Target: MerR family DNA-binding transcriptional regulator from Pseudomonadota.

Target sequence: MAPTYNISDLAKEFDLTTRAMRFYEDMGLLQPERTGPGGRSRVYSGRDRTRLKLTLRAKRLGFSLGEAKEIIDMYDSPRDTGAQLQKFLLVLAAHQKQLEAQMTDLQANLDELKEHQREARALLAGSKKTSSRNKPSIQLNGDKK

Starting minibinder sequence: SVEEYAEAARESLERLRRQGASRENLRSNKLFLFFAYSGDLSPEEKRRLRALMERLFEEVVRQ

This is the structural model for those sequences.
């Protein structure tokens, strides 16, 4: 007999709120059966649990939720393999672009850190000159921006 | 864990096989699954998962 889950147990398993679970359903990532008064009770299948698991993993890889849905939906279909691979390549290209942007940002942050190091070393060196024991030098300080 | 990911992958491929997926389609889905699962794995764990997934793929296809 295939296992089933209610919303509270499944959300707790993956450390999610029930609001997040309903949002994933609204996006078509989860497809629970509706039961009880007014269809308010949700019964999640083992397939729903697997889809949720894959969704959360794809998000950790940097995919948007929409990109994750595209991947999961292709994976759930025995459809035309060529079309699936073409879509997968588009998803991978989008992910590559994100990673390249992250590398660019990281490099910019590193360059800024190196500039701060140079500035601090210059101030330290200037501090030693200013504290020499004979005469204070008159420094012409321009207005810096 | 690697073992949990491999079991989830097996369940997915078996479902697709029951739905009539070809060997080619199953191989494409194996690629998707490995990509999705391997993002938080060490290089050692990736090698282990890859080997497990190739073996389970062959088992599913032979059914």
């Amino acid at each position: 007999m295939a296992p089933t889950y209610n919303i509270s147990d499944l959300a707790k398993e993956f450390d999610l709120t029930t609001r997040a679970m309903r949002f994933y359903e609204d996006m078509g990532l989860l497809q629970p059966e509706r039961t009880g008064p007014g269809g308010r009770s949700r019964v999640y299948s083992g397939r729903d649990r697997t889809r949720l698991k894959l969704t959360l993993r794809a998000k950790r890889l940097g995919f948007s939720l929409g990109e994750a849905k595209e991947i999961i939906d292709m994976y759930d279909s025995p459809r035309d393999t060529g079309a699936q691979l073409q879509k997968f390549l588009l998803v991978l290209a989008a992910h590559q672009k994100q990673l390249e942007a992250q590398m660019t940002d990281l490099q910019a942050n590193l360059d800024e850190l190196k500039e701060h190091q140079r500035e601090a070393r210059a101030l330290l060196a200037g501090s030693k000159k200013t504290s020499s024991r004979n005469k204070p030098s008159i420094q012409l300080n321009g207005d810096k921006k | 864990s690697v073992e949990e990911y491999a079991e989830a992958a097996r369940e997915s491929l078996e479902r697709l096989r029951r739905q009539g997926a070809s060997r080619e389609n199953l191989r494409s889905n194996k690629l998707f699954l490995f990509f999705a699962y391997s993002g938080d794995l060490s290089p050692e764990e990736k090698r282990r998962l890859r080997a497990l997934m190739e073996r389970l793929f062959e088992e599913v296809v032979r059914q």

All structures and binding effects below were computed rather than measured, and would need confirmation by experiment.

## Trial 1: Leu31→Val

With Leu31→Val applied to the starting design, the first template, predicted binding went down sharply. Binder Leu31, in helix 2, had rested against target Phe88, whereas the variant could not be placed reliably on the target. Valine is shorter and less suited to a helix, so it may have fallen short of the ring or unsettled helix 2. Leu31 was kept.

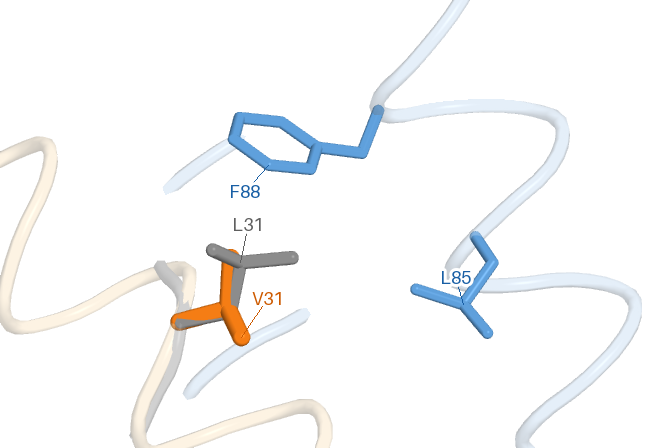
Leu31→Val overlaid on the template's pose, with the old side chain in gray, the new one in orange and target Leu85 and Phe88 in blue. Throughout, dashed lines are the polar contacts of just the one model drawn; a bond that most other predictions lack is treated as absent in the text.

## Trial 2: Leu16→Ile

The Leu16→Ile variant was predicted to bind far worse than the template. Binder Leu16, in helix 1, had packed against Ser77 and Pro78 in a target loop, and with isoleucine no dependable binding mode emerged. The two side chains match in size and are both hydrophobic, which suggested that the position of the branch mattered. The template was unchanged.

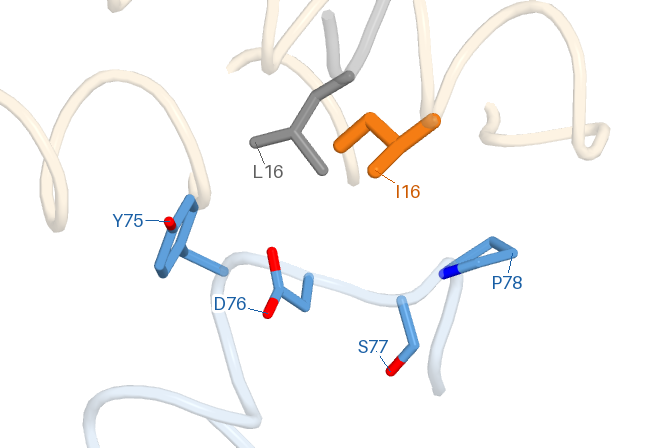
Leu16→Ile beside target Tyr75, Asp76, Ser77 and Pro78.

## Trial 3: Ala36→Gly + Tyr37→Phe + Gly39→Asp

The model estimated that Ala36→Gly + Tyr37→Phe + Gly39→Asp boosted binding greatly. Binder position 36, in helix 2, only grazed the target before and after. The neighboring ring, now without its hydroxyl, moved from target Leu54 to Thr50 and Lys53. In the following binder loop, Gly39 had merely brushed target Leu61, while Asp39 lay against target Arg57 and formed salt bridges with Arg57 and Arg60.

Elsewhere, binder Glu4 gained a salt bridge to target Arg49, and binder Tyr5 gained packing and a hydrogen bond with target Lys53. A carboxylate facing this basic surface was a plausible source of the gain, but no substitution was tested alone. The variant became the template.

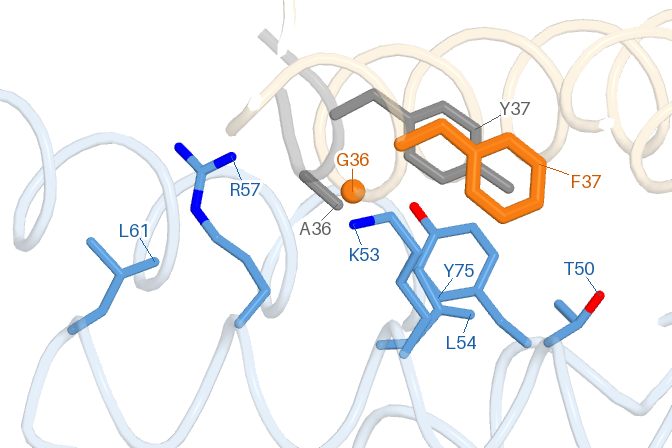
Tyr37→Phe and Ala36→Gly near target Thr50, Lys53, Leu54 and Arg57.

## Trial 4: Phe32→Ile + Leu33→Thr + Gly36→Ala

Here Phe32→Ile + Leu33→Thr + Gly36→Ala lowered computed binding severely, leaving no credible complex. In the template's helix 2, Phe32 had nestled among target Leu54, Ile71, Tyr75 and Phe88, while binder Leu33 and Gly36 made only glancing contact. Removing the ring from that hydrophobic patch was a likely cost, and adjacent β-branched residues may also have weakened the helix. These effects could not be separated, and none of the substitutions was kept.

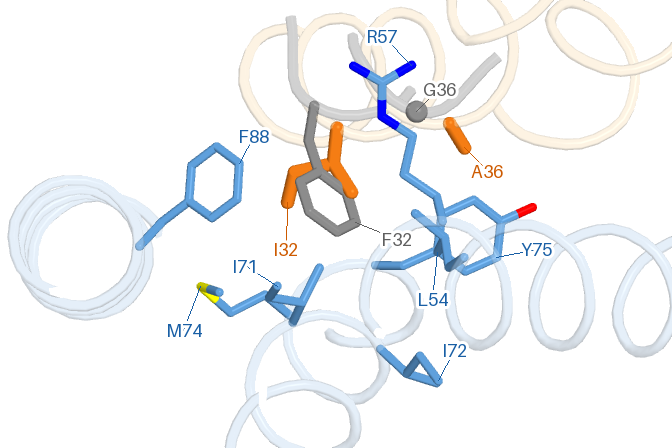
Phe32→Ile and Gly36→Ala with target Leu54, Arg57, Ile71, Tyr75 and Phe88.

## Trial 5: Tyr5→Trp

The Tyr5→Trp variant was predicted to gain affinity for the target. Binder Tyr5, in helix 1, had packed against target Lys53 and hydrogen-bonded to it. Trp5 gave up the bond but kept the packing and extended it to target Phe14 and Arg49. The broader indole probably repaid the loss by covering more nonpolar surface, which can include the carbon chains of lysine and arginine. Trp5 entered the template.

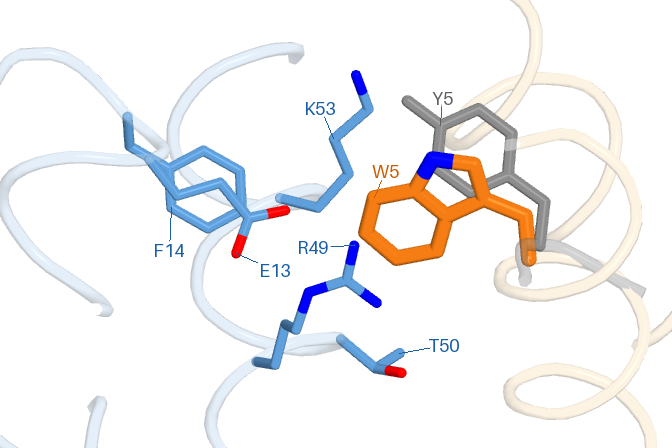
Tyr5→Trp among target Glu13, Phe14, Arg49, Thr50 and Lys53.

## Trial 6: Leu56→Val

After Leu56→Val, the binder was expected to hold the target about as tightly as the template did. Binder position 56 lay in helix 3, where neither side chain made a lasting contact with the target, consistent with the flat result. The template kept Leu56.

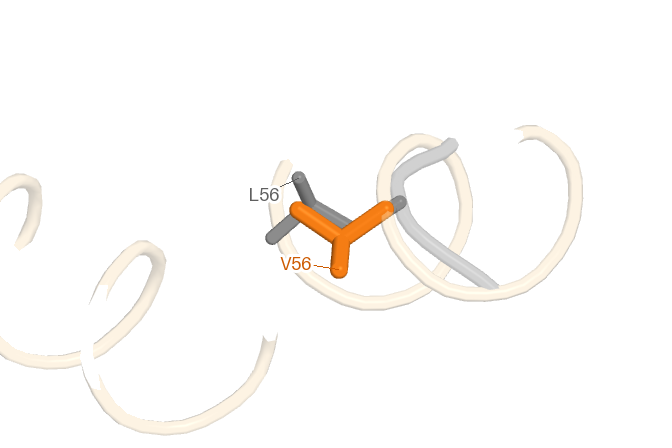
Leu56→Val, with no target residue near enough to be drawn.

## Trial 7: Phe35→Leu

When Phe35→Leu was applied, predicted binding fell steeply. Binder Phe35, in helix 2, had sat against target Arg57, Leu61, Phe88, Val91, Leu92 and His95, with its backbone hydrogen-bonded to Arg57. The leucine variant had no trustworthy placement. Hydrophobicity alone seemed insufficient for this largely nonpolar pocket, which probably needed the size and flat face of the ring. Phe35 stayed.

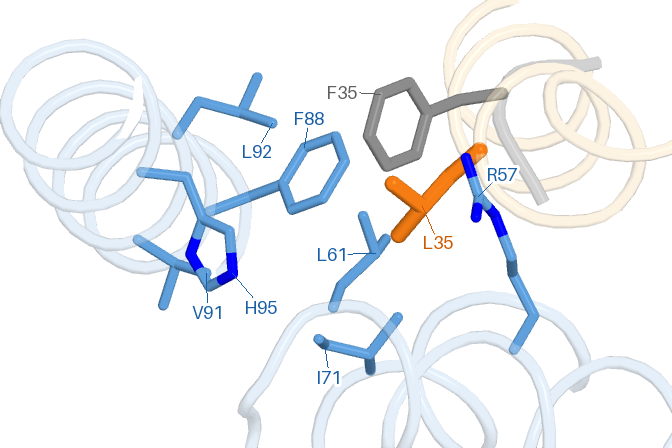
Phe35→Leu surrounded by target Arg57, Leu61, Phe88, Val91, Leu92 and His95.

## Trial 8: Ala21→Leu

The Ala21→Leu variant bound far worse in the model. Binder Ala21, in the loop between helices 1 and 2, had lain against target Pro78. The variant's position on the target was too uncertain to read contacts from, but a spot that suited a methyl group may have had no room for leucine. The substitution was dropped.

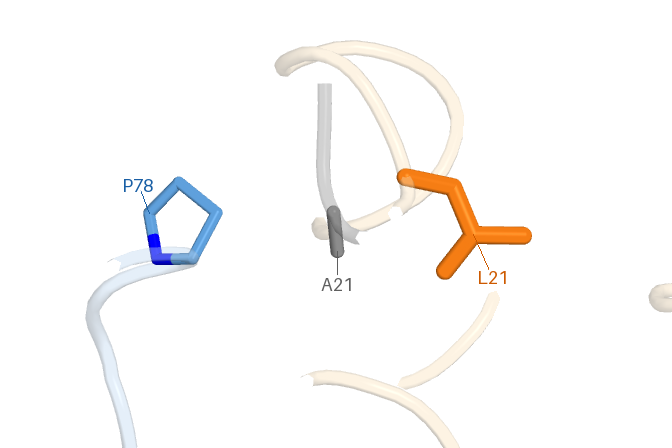
Ala21→Leu superimposed on the template's pose, next to target Pro78.

## Trial 9: Gln19→Phe + Asn25→Ala + Gly36→Asp

By the model's estimate, Gln19→Phe + Asn25→Ala + Gly36→Asp diminished binding drastically, and no reliable complex was found. Binder Gln19 in helix 1 and Asn25 in helix 2 had both leaned on target Pro78. Asn25 had also hydrogen-bonded to that proline's backbone and to target Thr81 and Gln84, which an alanine side chain cannot do. That loss was one candidate cause, alongside added bulk at binder position 19 and a charge at position 36 near target Leu54. The template stood.

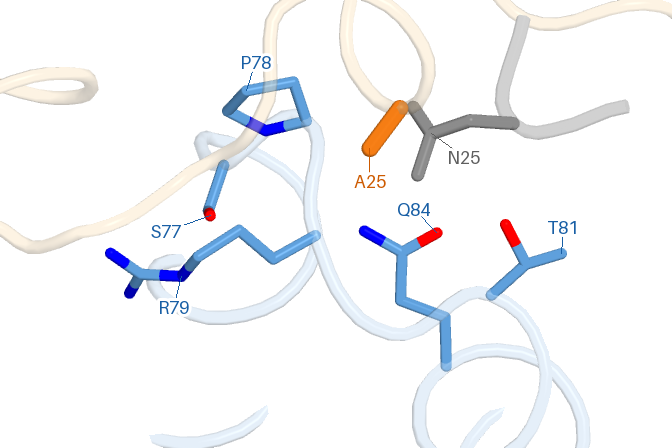
Asn25→Ala overlaid on the template's pose, with target Ser77, Pro78, Arg79, Thr81 and Gln84.

## Trial 10: Phe35→Lys

Here Phe35→Lys lowered predicted binding. Binder Lys35 kept the backbone hydrogen bond to target Arg57 but none of the ring's packing. Farther along the interface, binder Asn25 lost its contacts with target Pro78 and Thr81, while binder Asn29 gained a hydrogen bond to the backbone of target Tyr75. As with leucine, the missing ring was the likely cost, though the contacts did not explain why lysine did less harm. Phe35 was retained.

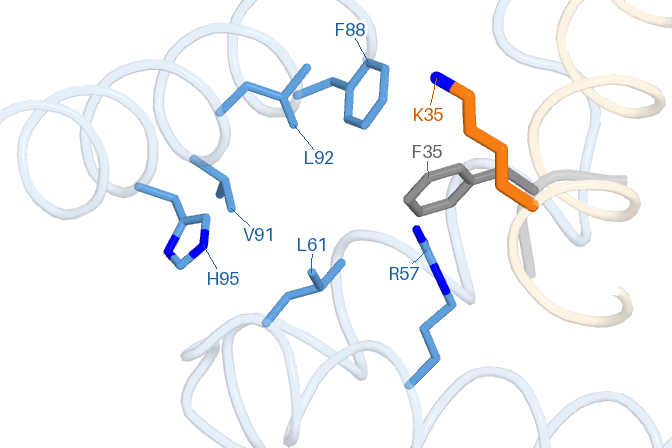
Phe35→Lys with target Arg57, Leu61, Phe88, Val91, Leu92 and His95.

## Trial 11: Trp5→Asn + Leu16→Val + Ser28→Ala

The Trp5→Asn + Leu16→Val + Ser28→Ala variant was computed to lose much of its affinity. Binder Asn5 only skimmed target Lys53 and no longer reached Phe14 or Arg49. Binder Val16 still met target Ser77 but lost Asp76 and Pro78. In helix 2, binder Ala28 stayed against target Leu85 without the serine's hydrogen bond to target Tyr75.

The binder also shifted, separating its Glu4 from target Arg49 and its Asn25 from target Pro78. Shrinking several contact residues at once probably loosened the whole fit, though their individual shares were unknown. Nothing was carried forward.

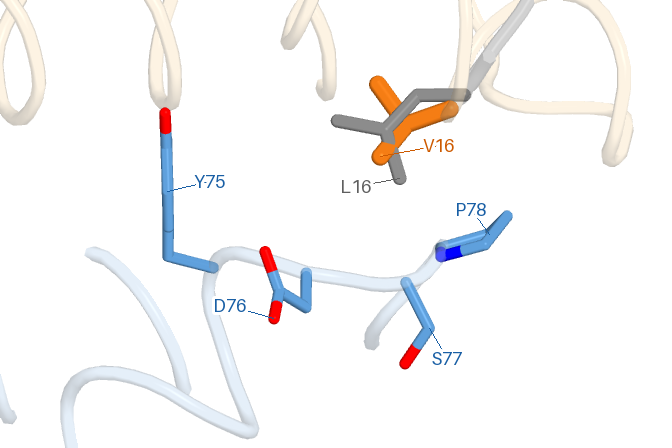
Leu16→Val beside target Tyr75, Asp76, Ser77 and Pro78.

## Trial 12: Glu11→Asn

After Glu11→Asn, the modelled hold on the target was about as tight as the template's. Neither residue at this helix 1 position engaged the target consistently. Binder Leu16 lost its packing against target Asp76, apparently at little cost. Glu11 remained.

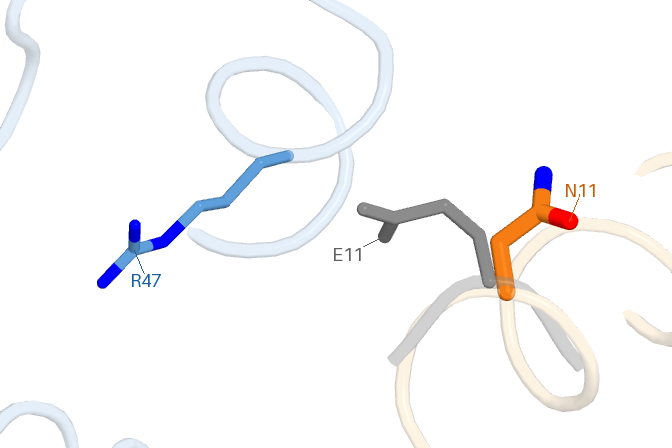
Glu11→Asn with target Arg47.

## Trial 13: Gly36→Trp

With Gly36→Trp applied, predicted binding went down by a large margin. Binder Gly36 had made only faint contact with target Lys53, Leu54 and Arg57, whereas tryptophan pressed against target Leu54, Arg57, Ala58, Leu61 and Val91. However, binder Glu4 lost its salt bridge to target Arg49, binder Trp5 left target Phe14, and binder Asn25 switched its hydrogen bond from the backbone of target Pro78 to that of Arg79. The indole may have acted as a wedge, adding local packing at the expense of the wider fit. Gly36 was kept.

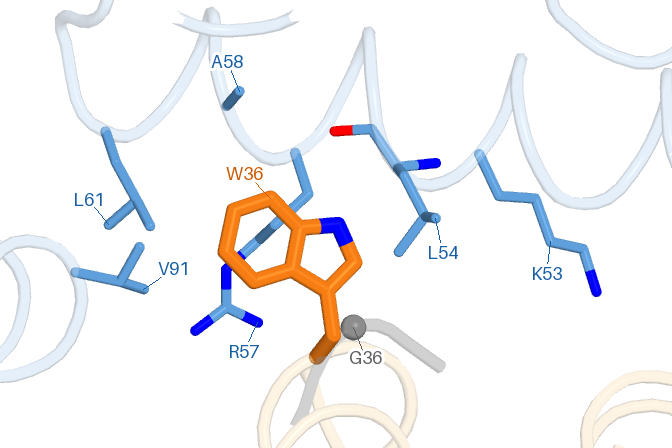
Gly36→Trp among target Lys53, Leu54, Arg57, Ala58, Leu61 and Val91.

## Trial 14: Gly36→Leu

The Gly36→Leu variant was predicted to bind worse than the template. Binder Leu36 settled against target Leu54 and Arg57, and binder Leu33 and Phe37 also picked up Leu54. In exchange, binder Phe32 lost its packing with target Leu54, binder Phe35 its packing with target Arg57, and binder Asn25 its hydrogen bond to target Pro78. The penalty was milder than tryptophan's, consistent with crowding that grew with side-chain size. The template was unchanged.

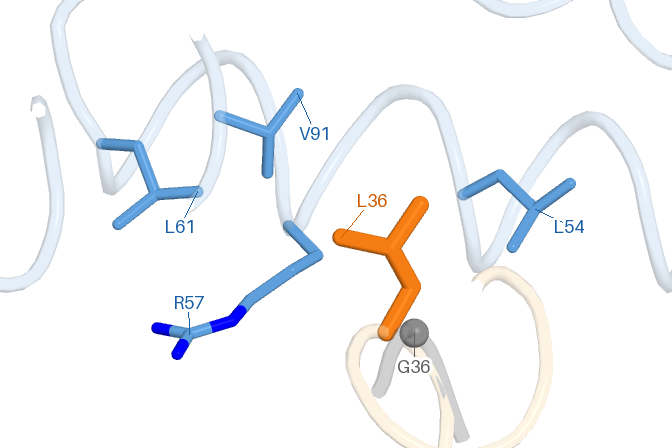
Gly36→Leu near target Leu54, Arg57, Leu61 and Val91.

## Trial 15: Ser12→Trp

The model estimated that Ser12→Trp boosted binding. Binder Ser12, in helix 1, had scarcely reached target Thr50, while Trp12 spread across target Arg47, Thr50, Arg51 and Asp76. Helix 2 gained contacts too: binder Ser28 hydrogen-bonded to target Gln84, binder Asn29 bonded to the backbone of target Tyr75, and binder Leu33 packed against target Leu54. Unlike at position 36, the indole seemed to fill available space without displacing its neighbors. This variant became the template.

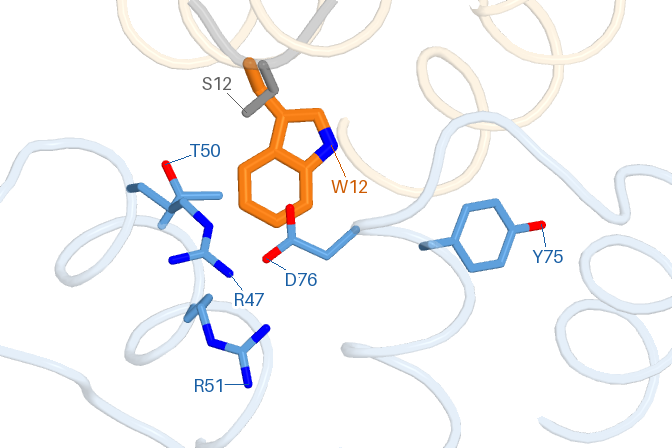
Ser12→Trp with target Arg47, Thr50, Arg51, Tyr75 and Asp76.

## Trial 16: Arg15→Leu + Gly20→Tyr + Leu33→Ala

Here Arg15→Leu + Gly20→Tyr + Leu33→Ala lowered computed binding heavily, and no convincing bound arrangement emerged. Binder Arg15, in helix 1, had formed a salt bridge with target Asp76 and lain against target Arg47 despite their like charges. Binder Gly20, in the loop, had just brushed target Pro78, and binder Leu33 had rested on target Leu54. Losing the salt bridge, the glycine's flexibility or the leucine's packing could each have contributed. The substitutions were discarded.

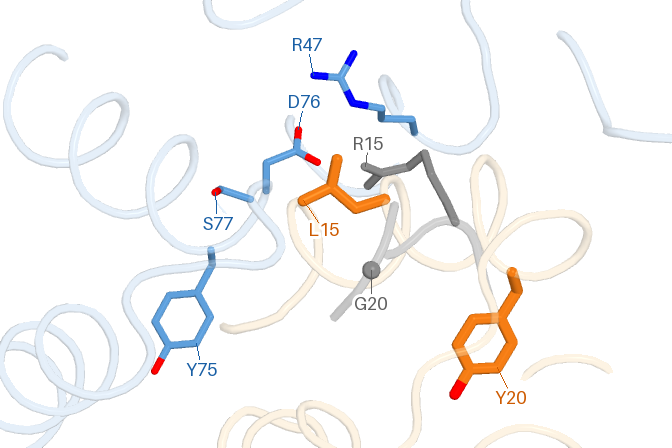
Gly20→Tyr and Arg15→Leu overlaid on the template's pose, with target Arg47, Tyr75, Asp76 and Ser77.

## Best design

The best design was that of trial 15, carrying Tyr5→Trp + Ser12→Trp + Ala36→Gly + Tyr37→Phe + Gly39→Asp. It was predicted to bind far better than the start, with a confidently modelled interface.

Final sequence: SVEEWAEAAREWLERLRRQGASRENLRSNKLFLFFGFSDDLSPEEKRRLRALMERLFEEVVRQ

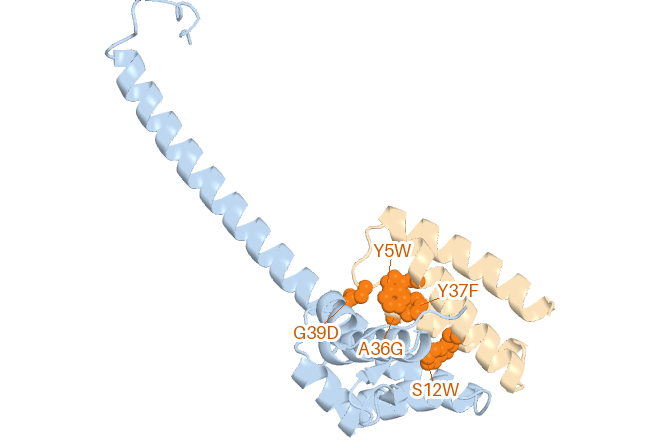
The final complex, with the target in pale blue, the binder in pale orange and the side chains that differ from the start as orange spheres.

## What the predictions favored

Along binder helix 2, the predictions favored a hydrophobic ridge: Leu31 against target Phe88, Phe32 among target Leu54, Ile71, Tyr75 and Phe88, and the Phe35 ring in the adjoining pocket. On helix 1, tryptophans at positions 5 and 12 each improved predicted binding, reaching target Phe14 and the Arg47 to Lys53 stretch between them.

The target loop around Pro78 was best matched by binder Leu16 and a small Ala21, with Asn25 and Ser28 supplying hydrogen bonds nearby. The favored design also paired its acidic Glu4, Asp39 and Asp40 with target Arg49, Lys53, Arg57 and Arg60, its Arg15 with target Asp76, and its Phe37 with target Thr50 and Lys53. Support for the polar residues, Phe32 and Phe37 came only from modelled contacts or combined substitutions.

The predictions disfavored β-branched replacements at binder positions 16 and 31, loss of the ring at 35, and bulk at 21 or 36, even where bulk added local contacts. They were indifferent to the substitutions tried at positions 11 and 56, which lay outside the interface.